# Mutating a minibinder against the mitochondrial methylase COQ5

The starting design is a 92-residue minibinder modelled against mitochondrial 2-methoxy-6-polyprenyl-1,4-benzoquinol methylase. All structures and outcomes here come from computation, and none has been measured in an assay.

Starting design: SELEELNKAMNALVEMLFEIVDEINEEYPGKVEIDGVIIRNDEPGLYRIALITTKGHKLKIEVEFSLDDADEVRELLEEKIREFAEEHEDED

Target: MSRRQFRADDPERRTWQDPEEIFGMIGLGPGMVFGDMGCGDGYFALPAARKVGNRRRVYAVDIDADAIARLCQQAEREGLKNIVARSGEAEIAVPCEGCADLVFFGITLHDFCDPGQVIRNARITLKPSGHLADLDWMDQPMEFGPPLQKRFSIEKARRMIESGGFGILSVRDAGPYHYLILGGRS

Folding the sequences together gives this model.
């Protein structure tokens, strides 16, 4: 029997991954600037835009131009007001310098060709007081998610984040399938 | 490098656009203001901008931008956004 694959458009995704619960864990609130690196079609970026308010920006980057188009179309339909979206590799993207309160990787750090460069770009994007948040799959056997060999262990993710110039603030479970690492600029 | 220039150009455009929106909202302090800015960049140097008012009116602009043409692009954006604000200043 094959393991059930994750699909970004899974209609039941909110039952095991609620963006509002994740936002509570990372401290996202009104007035913050948020970066979603590897944003897909906006599963986190769209609700983040609602939460931070129309006077602050959500930066969203994904290599899939069709996903970015869908994200922007949905933002327009919802009257979301504050999205700067870019199609491109996260390895080359620095959405702003020293402007973000949070930079977020939503089940995507393991998929980048050069995750170390993406983490370094996040450091440039963040305010000195800003935080990096890495949500990704637990590295244990599960009936759901990518094959185990494609995942990042918590220890590997911690080392990469630290090497990128961050101190680890916390490591927590985030629902049944994921871990969440919060890092601060060193 | 070329990649650093592209990142700087996008950041400059974003800042320019928010500055223009703020200035024009102050110039037309009516009941309808521009409070939504959506910027899409999926080709180097080409930007699709959607501006949204508090009443849901939309202006869409497609612009090529590099740091070398910033003054020209600023004037273009100011003209279009001002026209949009004037068009809707009296709506309730």
């Amino acid at each position: 029997m094959s393991r059930r694959q994750f699909r970004a458009d899974d209609p039941e995704r909110r039952t095991w991954q609620d963006p509002e619960e994740i936002f509570g864990m990372i401290g996202l609130g009104p007035g913050m600037v948020f970066g979603d690196m590897g944003c897909g079609d906006g599963y986190f970026a769209l609700p983040a835009a609602r939460k931070v308010g129309n006077r602050r920006r959500v930066y969203a980057v994904d290599i899939d131009a069709d996903a970015i188009a869908r994200l922007c179309q949905q933002a327009e339909r919802e009257g979301l007001k504050n999205i700067v979206a870019r199609s491109g590799e996260a390895e080359i993207a620095v959405p702003c310098e020293g402007c973000a309160d949070l930079v977020f990787f939503g089940i995507t750090l393991h998929d980048f060709c050069d995750p170390g460069q993406v983490i370094r770009n996040a450091r440039i994007t963040l305010k000195p007081s800003g935080h990096l948040a890495d949500l990704d799959w637990m590295d244990q056997p599960m009936e759901f998610g990518p094959p185990l060999q494609k995942r990042f262990s918590i220890e590997k993710a911690r080392r990469m984040i630290e090497s990128g110039g961050f101190g680890i603030l916390s490591v927590r479970d985030a629902g049944p399938y994921h871990y969440l690492i919060l890092g601060g600029r060193s | 490098s070329e990649l650093e220039e592209l990142n700087k150009a996008m950041n400059a455009l974003v800042e320019m656009l928010f500055e223009i929106v703020d200035e024009i909202n102050e110039e037309y302090p009516g009941k309808v203001e521009i409070d939504g800015v959506i910027i899409r960049n999926d080709e180097p140097g080409l930007y699709r901008i959607a501006l949204i008012t508090t009443k849901g009116h939309k202006l869409k602009i497609e612009v090529e931008f590099s740091l070398d043409d910033a003054d020209e692009v600023r004037e273009l954006l100011e003209e279009k956004i001002r026209e949009f604000a004037e068009e809707h200043e009296d709506e309730d």

The binder's first strand pairs with the edge of a target sheet, V37, I39 and N41 forming backbone hydrogen bonds along target K81 to S87. Between them, binder I38 and R40 lean against the target helix bearing I68, A69, C72, A75 and E76. The binder's first helix covers the other side, where N7 hydrogen-bonds to target R86 and the backbone of I92 and V94. Salt bridges join binder E15, D35 and K60 to target R57, K81 and E76, respectively.

Each round mutates the best design so far, called the reference, and is compared with it.

## Round 1

L3->E + L6->A + M10->Y + F18->I ranks far worse than the starting design, which remains the reference. In the binder's first helix, L3 rests on target I92, L6 grazes R86, M10 lies against R86 and F18 against R57. The variant cannot be placed reliably, so its contacts are unknown. Disturbing so much of the helix's nonpolar surface may be the cause, but no single mutation can be blamed.

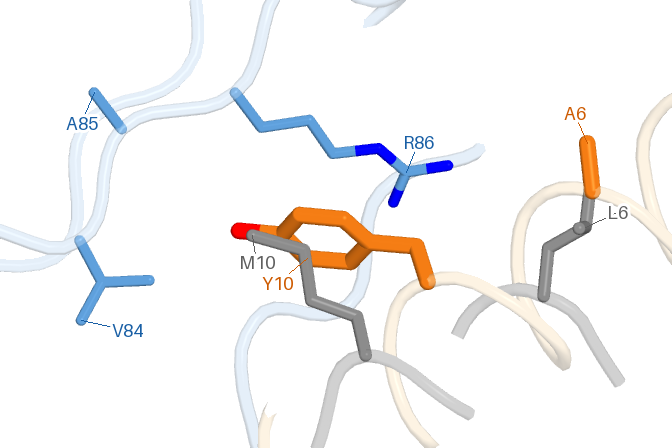
Binder M10->Y and L6->A beside target V84, A85 and R86, with old side chains gray, new ones orange and target residues blue. Each close-up shows one of several predicted models, with close polar atoms joined by dashes; some don't hold up in repeat predictions, and the text doesn't count them.

## Round 2

I38->Y lowers predicted affinity and is dropped. The isoleucine on the binder's pairing strand contacts target C72, A75 and E76. Tyrosine keeps the last two but leaves C72, reaching L80 and hydrogen-bonding to its backbone. Binder F18 and N41 add contacts, while the salt bridge from binder K60 to target E76 disappears. A compact aliphatic side chain appears to fit this helix better than a long aromatic one.

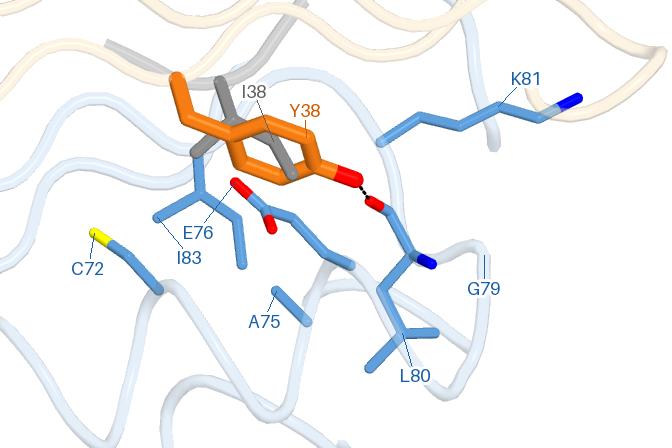
I38->Y among target C72, A75, E76 and L80.

## Round 3

With L6->R, the binder is much less likely to bind, by the model, and the leucine stays. L6 only brushes target R86, and the variant has no dependable placement. Arginine might be repelled by R86, or leucine might be needed to support the binder's own helix.

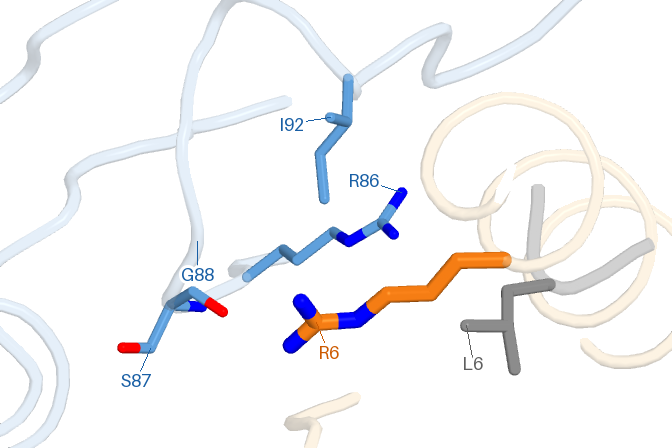
L6->R, overlaid on the reference pose, near target R86, S87 and I92.

## Round 4

E33->W + G36->F + V37->Q + I52->Y is expected to reduce affinity sharply and is discarded. Of these binder residues, V37 is the one firmly engaged, pairing its backbone with target K81, N82 and I83. G36 skims target K81, I52 skims L80, and E33 has no consistent partner. No trustworthy complex emerges. The added bulk could crowd the strand pairing or strain the binder's fold.

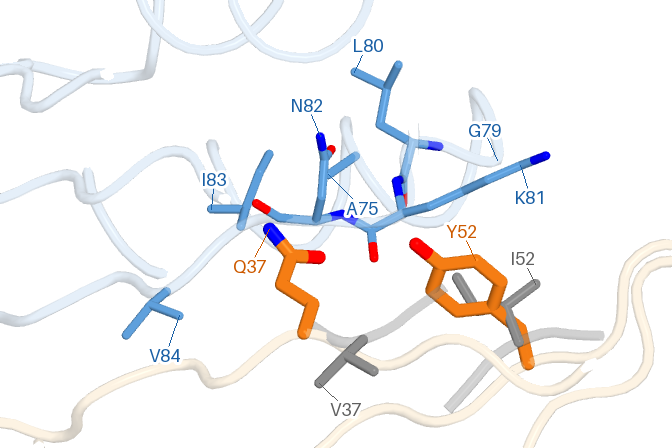
V37->Q and I52->Y, overlaid on the reference pose, beside target L80, K81, N82 and I83.

## Round 5

E33->L leaves predicted affinity essentially unchanged and is not adopted. Neither side chain at this binder loop position makes lasting contact with the target, which probably explains why removing the charge matters so little.

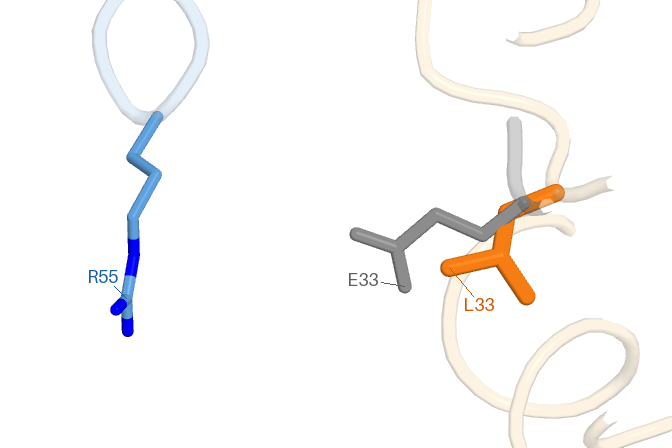
E33->L with target R55.

## Round 6

The modelled interface improves with M10->F, and this variant becomes the reference. Methionine in the binder's first helix contacts only target R86, whereas phenylalanine also reaches V84 and P95. A flat, rigid ring plausibly covers these nonpolar residues and the arginine side chain more fully. Elsewhere, binder I52 settles against target K81, while binder V37 loses its backbone bond to I83 and binder I38 its contact with A75.

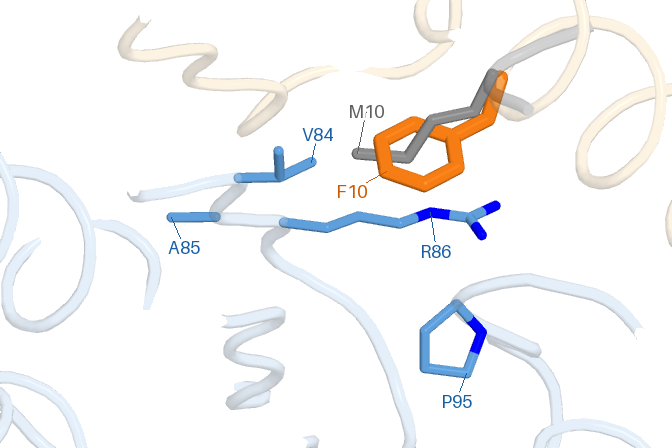
M10->F among target V84, R86 and P95.

## Round 7

R40->E ranks far below the reference and is set aside. The arginine on the binder's pairing strand lies against target A69 and C72, and the glutamate variant has no reliable binding position. These contacts involve no salt bridge, so they do not explain why reversing the charge costs so much in this sequence.

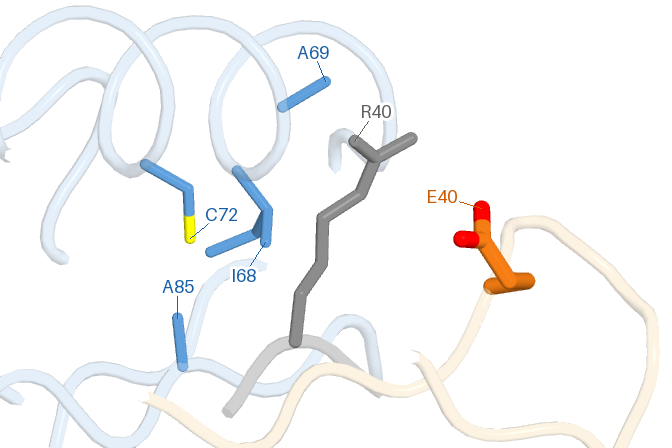
R40->E, overlaid on the reference pose, near target I68, A69, C72 and A85.

## Round 8

Under N7->D + V37->T + I39->A + K58->R, the modelled interface deteriorates severely, so the reference stands. Binder N7 hydrogen-bonds to target R86 and the backbone of I92 and V94. Binder V37 and I39 pair with the target strand, I39 also covering V84, and binder K58 forms a salt bridge with target E76. The variant's placement is too uncertain to read. Aspartate lacks asparagine's hydrogen-bond donor and alanine offers less nonpolar surface, but neither effect is isolated.

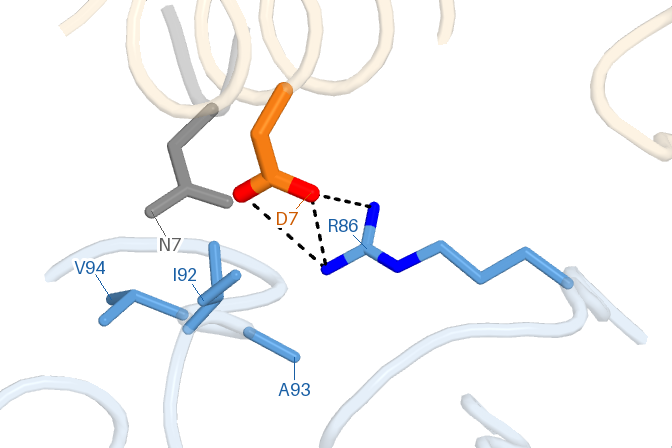
N7->D beside target R86, I92, A93 and V94.

## Round 9

R40->Q ranks about level with the reference and is not retained. Glutamine keeps the contact with target C72 and gives up A69, while binder I38 regains target A75. A positive charge therefore seems unnecessary at binder position 40.

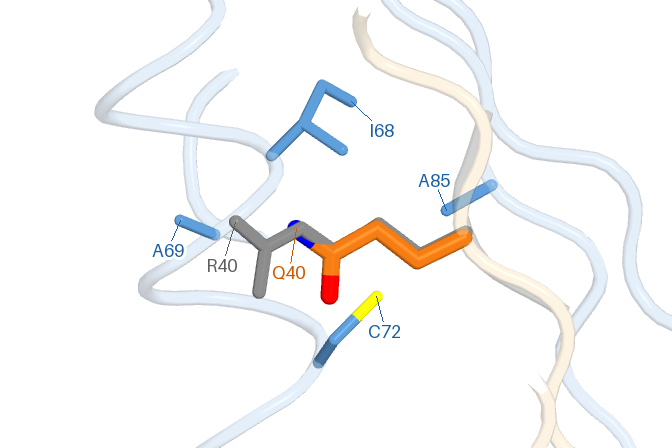
R40->Q near target I68, A69, C72 and A85.

## Round 10

N11->H is expected to enhance affinity and is carried into the reference. Asparagine in the binder's first helix only just reaches the target loop at V94, P95 and C96. Histidine hydrogen-bonds to the V94 backbone and rests against V94 and C96, although binder F10 slips off target P95. The imidazole ring probably suits this loop because it supplies both a polar group and a packing surface.

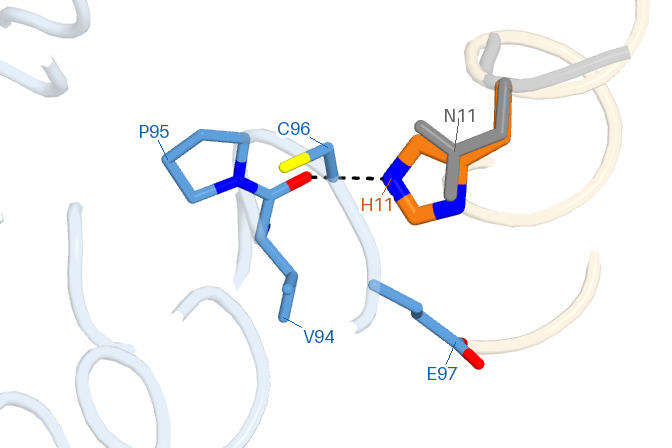
N11->H against target V94, P95, C96 and E97.

## Round 11

Predicted affinity is much lower for I39->T + R40->E + N41->H + K60->E, and the set is rejected. Binder I39 and N41 pair with target I83, A85 and S87, their side chains engaging V84 and R86. Binder R40 meets the target helix, and binder K60 forms a salt bridge with target E76. The variant yields no credible arrangement. Threonine reduces the nonpolar cover for V84, and glutamate at 60 could repel E76, though the individual costs are unknown.

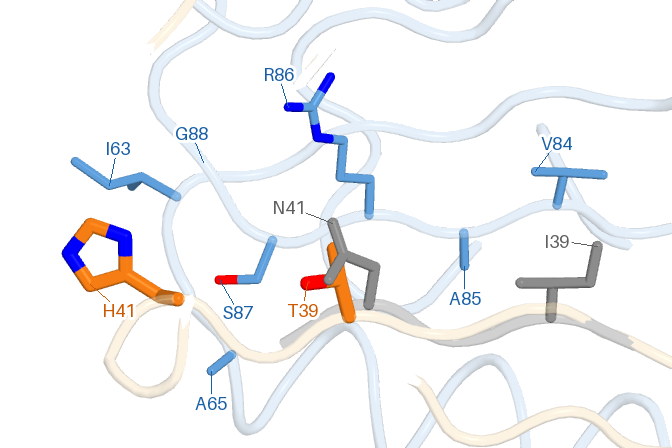
N41->H and I39->T, overlaid on the reference pose, along target V84, A85, R86 and S87.

## Round 12

Predicted affinity is much higher for L3->P + R40->E + D42->P + I52->M, which becomes the reference. The mutated binder residues largely keep their partners: P3 rests on target I92, P42 remains at the fringe of A65 and S87, and M52 contacts K81. Binder E40 retains target A69 and C72 but not I68. Nearby, binder V37 recovers its backbone bond to target I83, and binder I38 now contacts that residue too.

These small shifts do not fully explain the gain. Proline at 42 might stiffen the loop after the pairing strand, but no mutation can be credited individually. R40->E alone ranks far worse in round 7, so its effect apparently depends on the surrounding sequence.

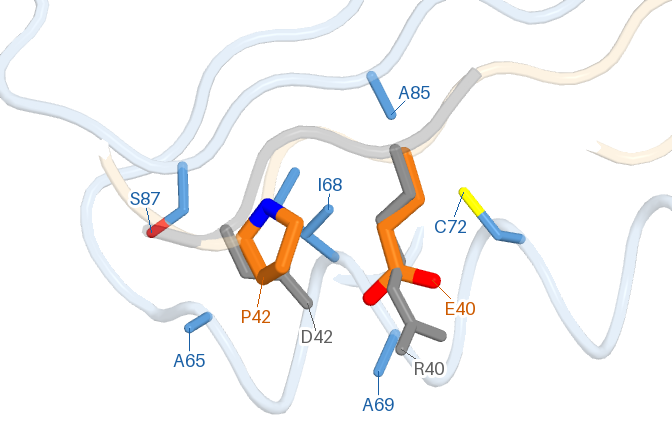
R40->E and D42->P near target A65, I68, A69, C72 and S87.

## Round 13

G36->Y + V37->I + I38->G + P42->D makes binding far less likely, by the model, and is not kept. Binder I38 contacts target C72, A75, E76 and I83, whereas glycine barely reaches I83. Binder Y36 moves onto target A75, E76 and L80 but leaves C72 uncovered, and D42 is as peripheral as the proline.

Binder I37 lacks the valine's backbone bonds to target K81 and I83, while binder I39 loses V84 and M52 loses K81. The pairing strand seems to loosen, and a few new contacts from the binder's first helix do not compensate.

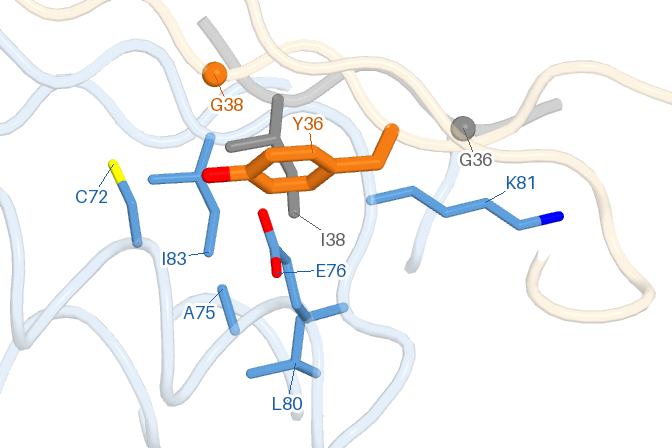
I38->G and G36->Y beside target C72, A75, E76, L80 and I83.

## Round 14

The modelled interface deteriorates greatly with P3->Y + F10->Y + V37->I + I38->K, leaving the reference in place. Both binder tyrosines keep their predecessors' partners, Y3 on target I92 and Y10 on V84, R86 and P95. The visible losses centre on the binder strand: K38 retains only target E76, I37 again lacks the backbone bonds, and E40 leaves A69. Binder M52 also loses target K81. New polar links from binder N41 to target R86 and from binder K58 to E76 do not make up the difference. Poorer strand packing is a plausible cause, though the mutations are not tested separately.

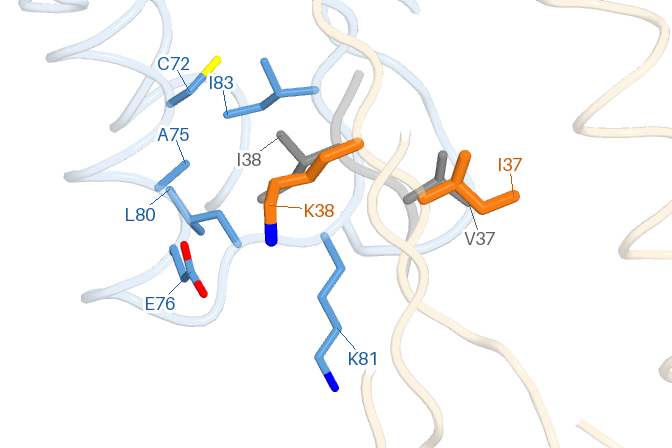
I38->K and V37->I beside target C72, E76, K81 and I83.

## Round 15

P3->A makes no appreciable difference to predicted affinity, and proline is retained. Alanine at the start of the binder's first helix scarcely reaches target I92, suggesting that the proline's contact there contributes little.

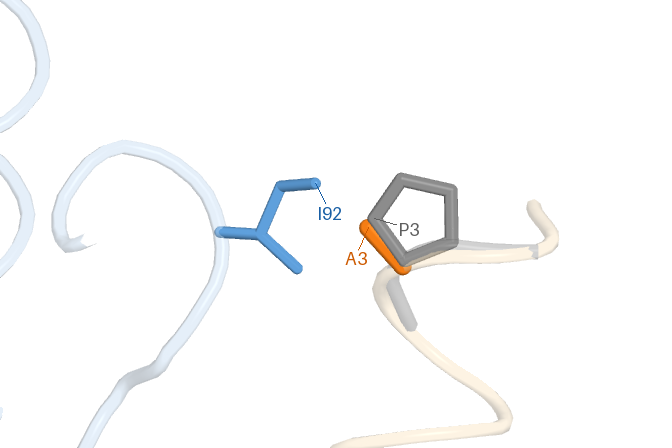
P3->A next to target I92.

## Round 16

With E40->Q, the design ranks about the same, so the reference is unchanged. Binder position 40 keeps target C72 and exchanges A69 for I68. The negative charge appears dispensable, as the positive one does in round 9.

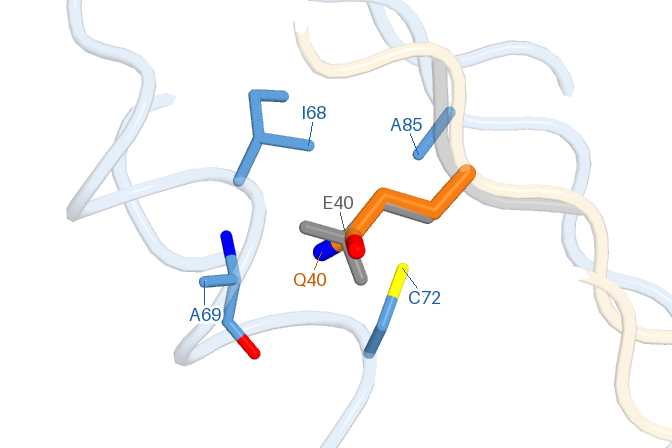
E40->Q near target I68, A69, C72 and A85.

## The final design and what the predictions favor

The best design overall comes from round 12 and carries L3->P + M10->F + N11->H + R40->E + D42->P + I52->M. It ranks far better than the start, and its interface is predicted with confidence.

Final design: SEPEELNKAFHALVEMLFEIVDEINEEYPGKVEIDGVIIENPEPGLYRIALMTTKGHKLKIEVEFSLDDADEVRELLEEKIREFAEEHEDED

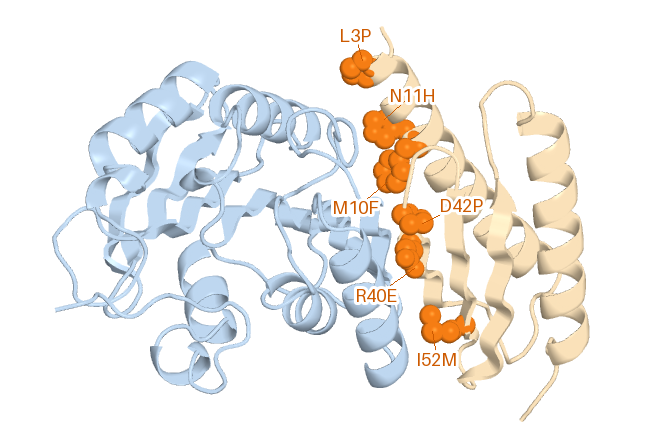
The final complex, with the target pale blue, the binder pale orange and side chains that differ from the start as orange spheres.

The predictions favor a binder strand whose V37, I39 and N41 pair with target K81, I83, A85 and S87. A branched aliphatic residue at binder position 38 suits target C72, A75, E76 and I83, while binder I39 covers V84. On the binder helix, the clearest individual gains are phenylalanine at 10, over target V84, R86 and P95, and histidine at 11, bonded to the V94 backbone. The best design also preserves binder N7's hydrogen bonds and the salt bridges from binder E15, D35 and K60 to target R57, K81 and E76, although their separate value is untested.

Binder positions 3 and 33 tolerate the single substitutions tried. Position 40 accepts glutamine in both settings, whereas glutamate works only in some company. The predictions argue against arginine at 6, tyrosine at 38, and combinations that replace V37 or I39 or remove the nonpolar side chain at 38.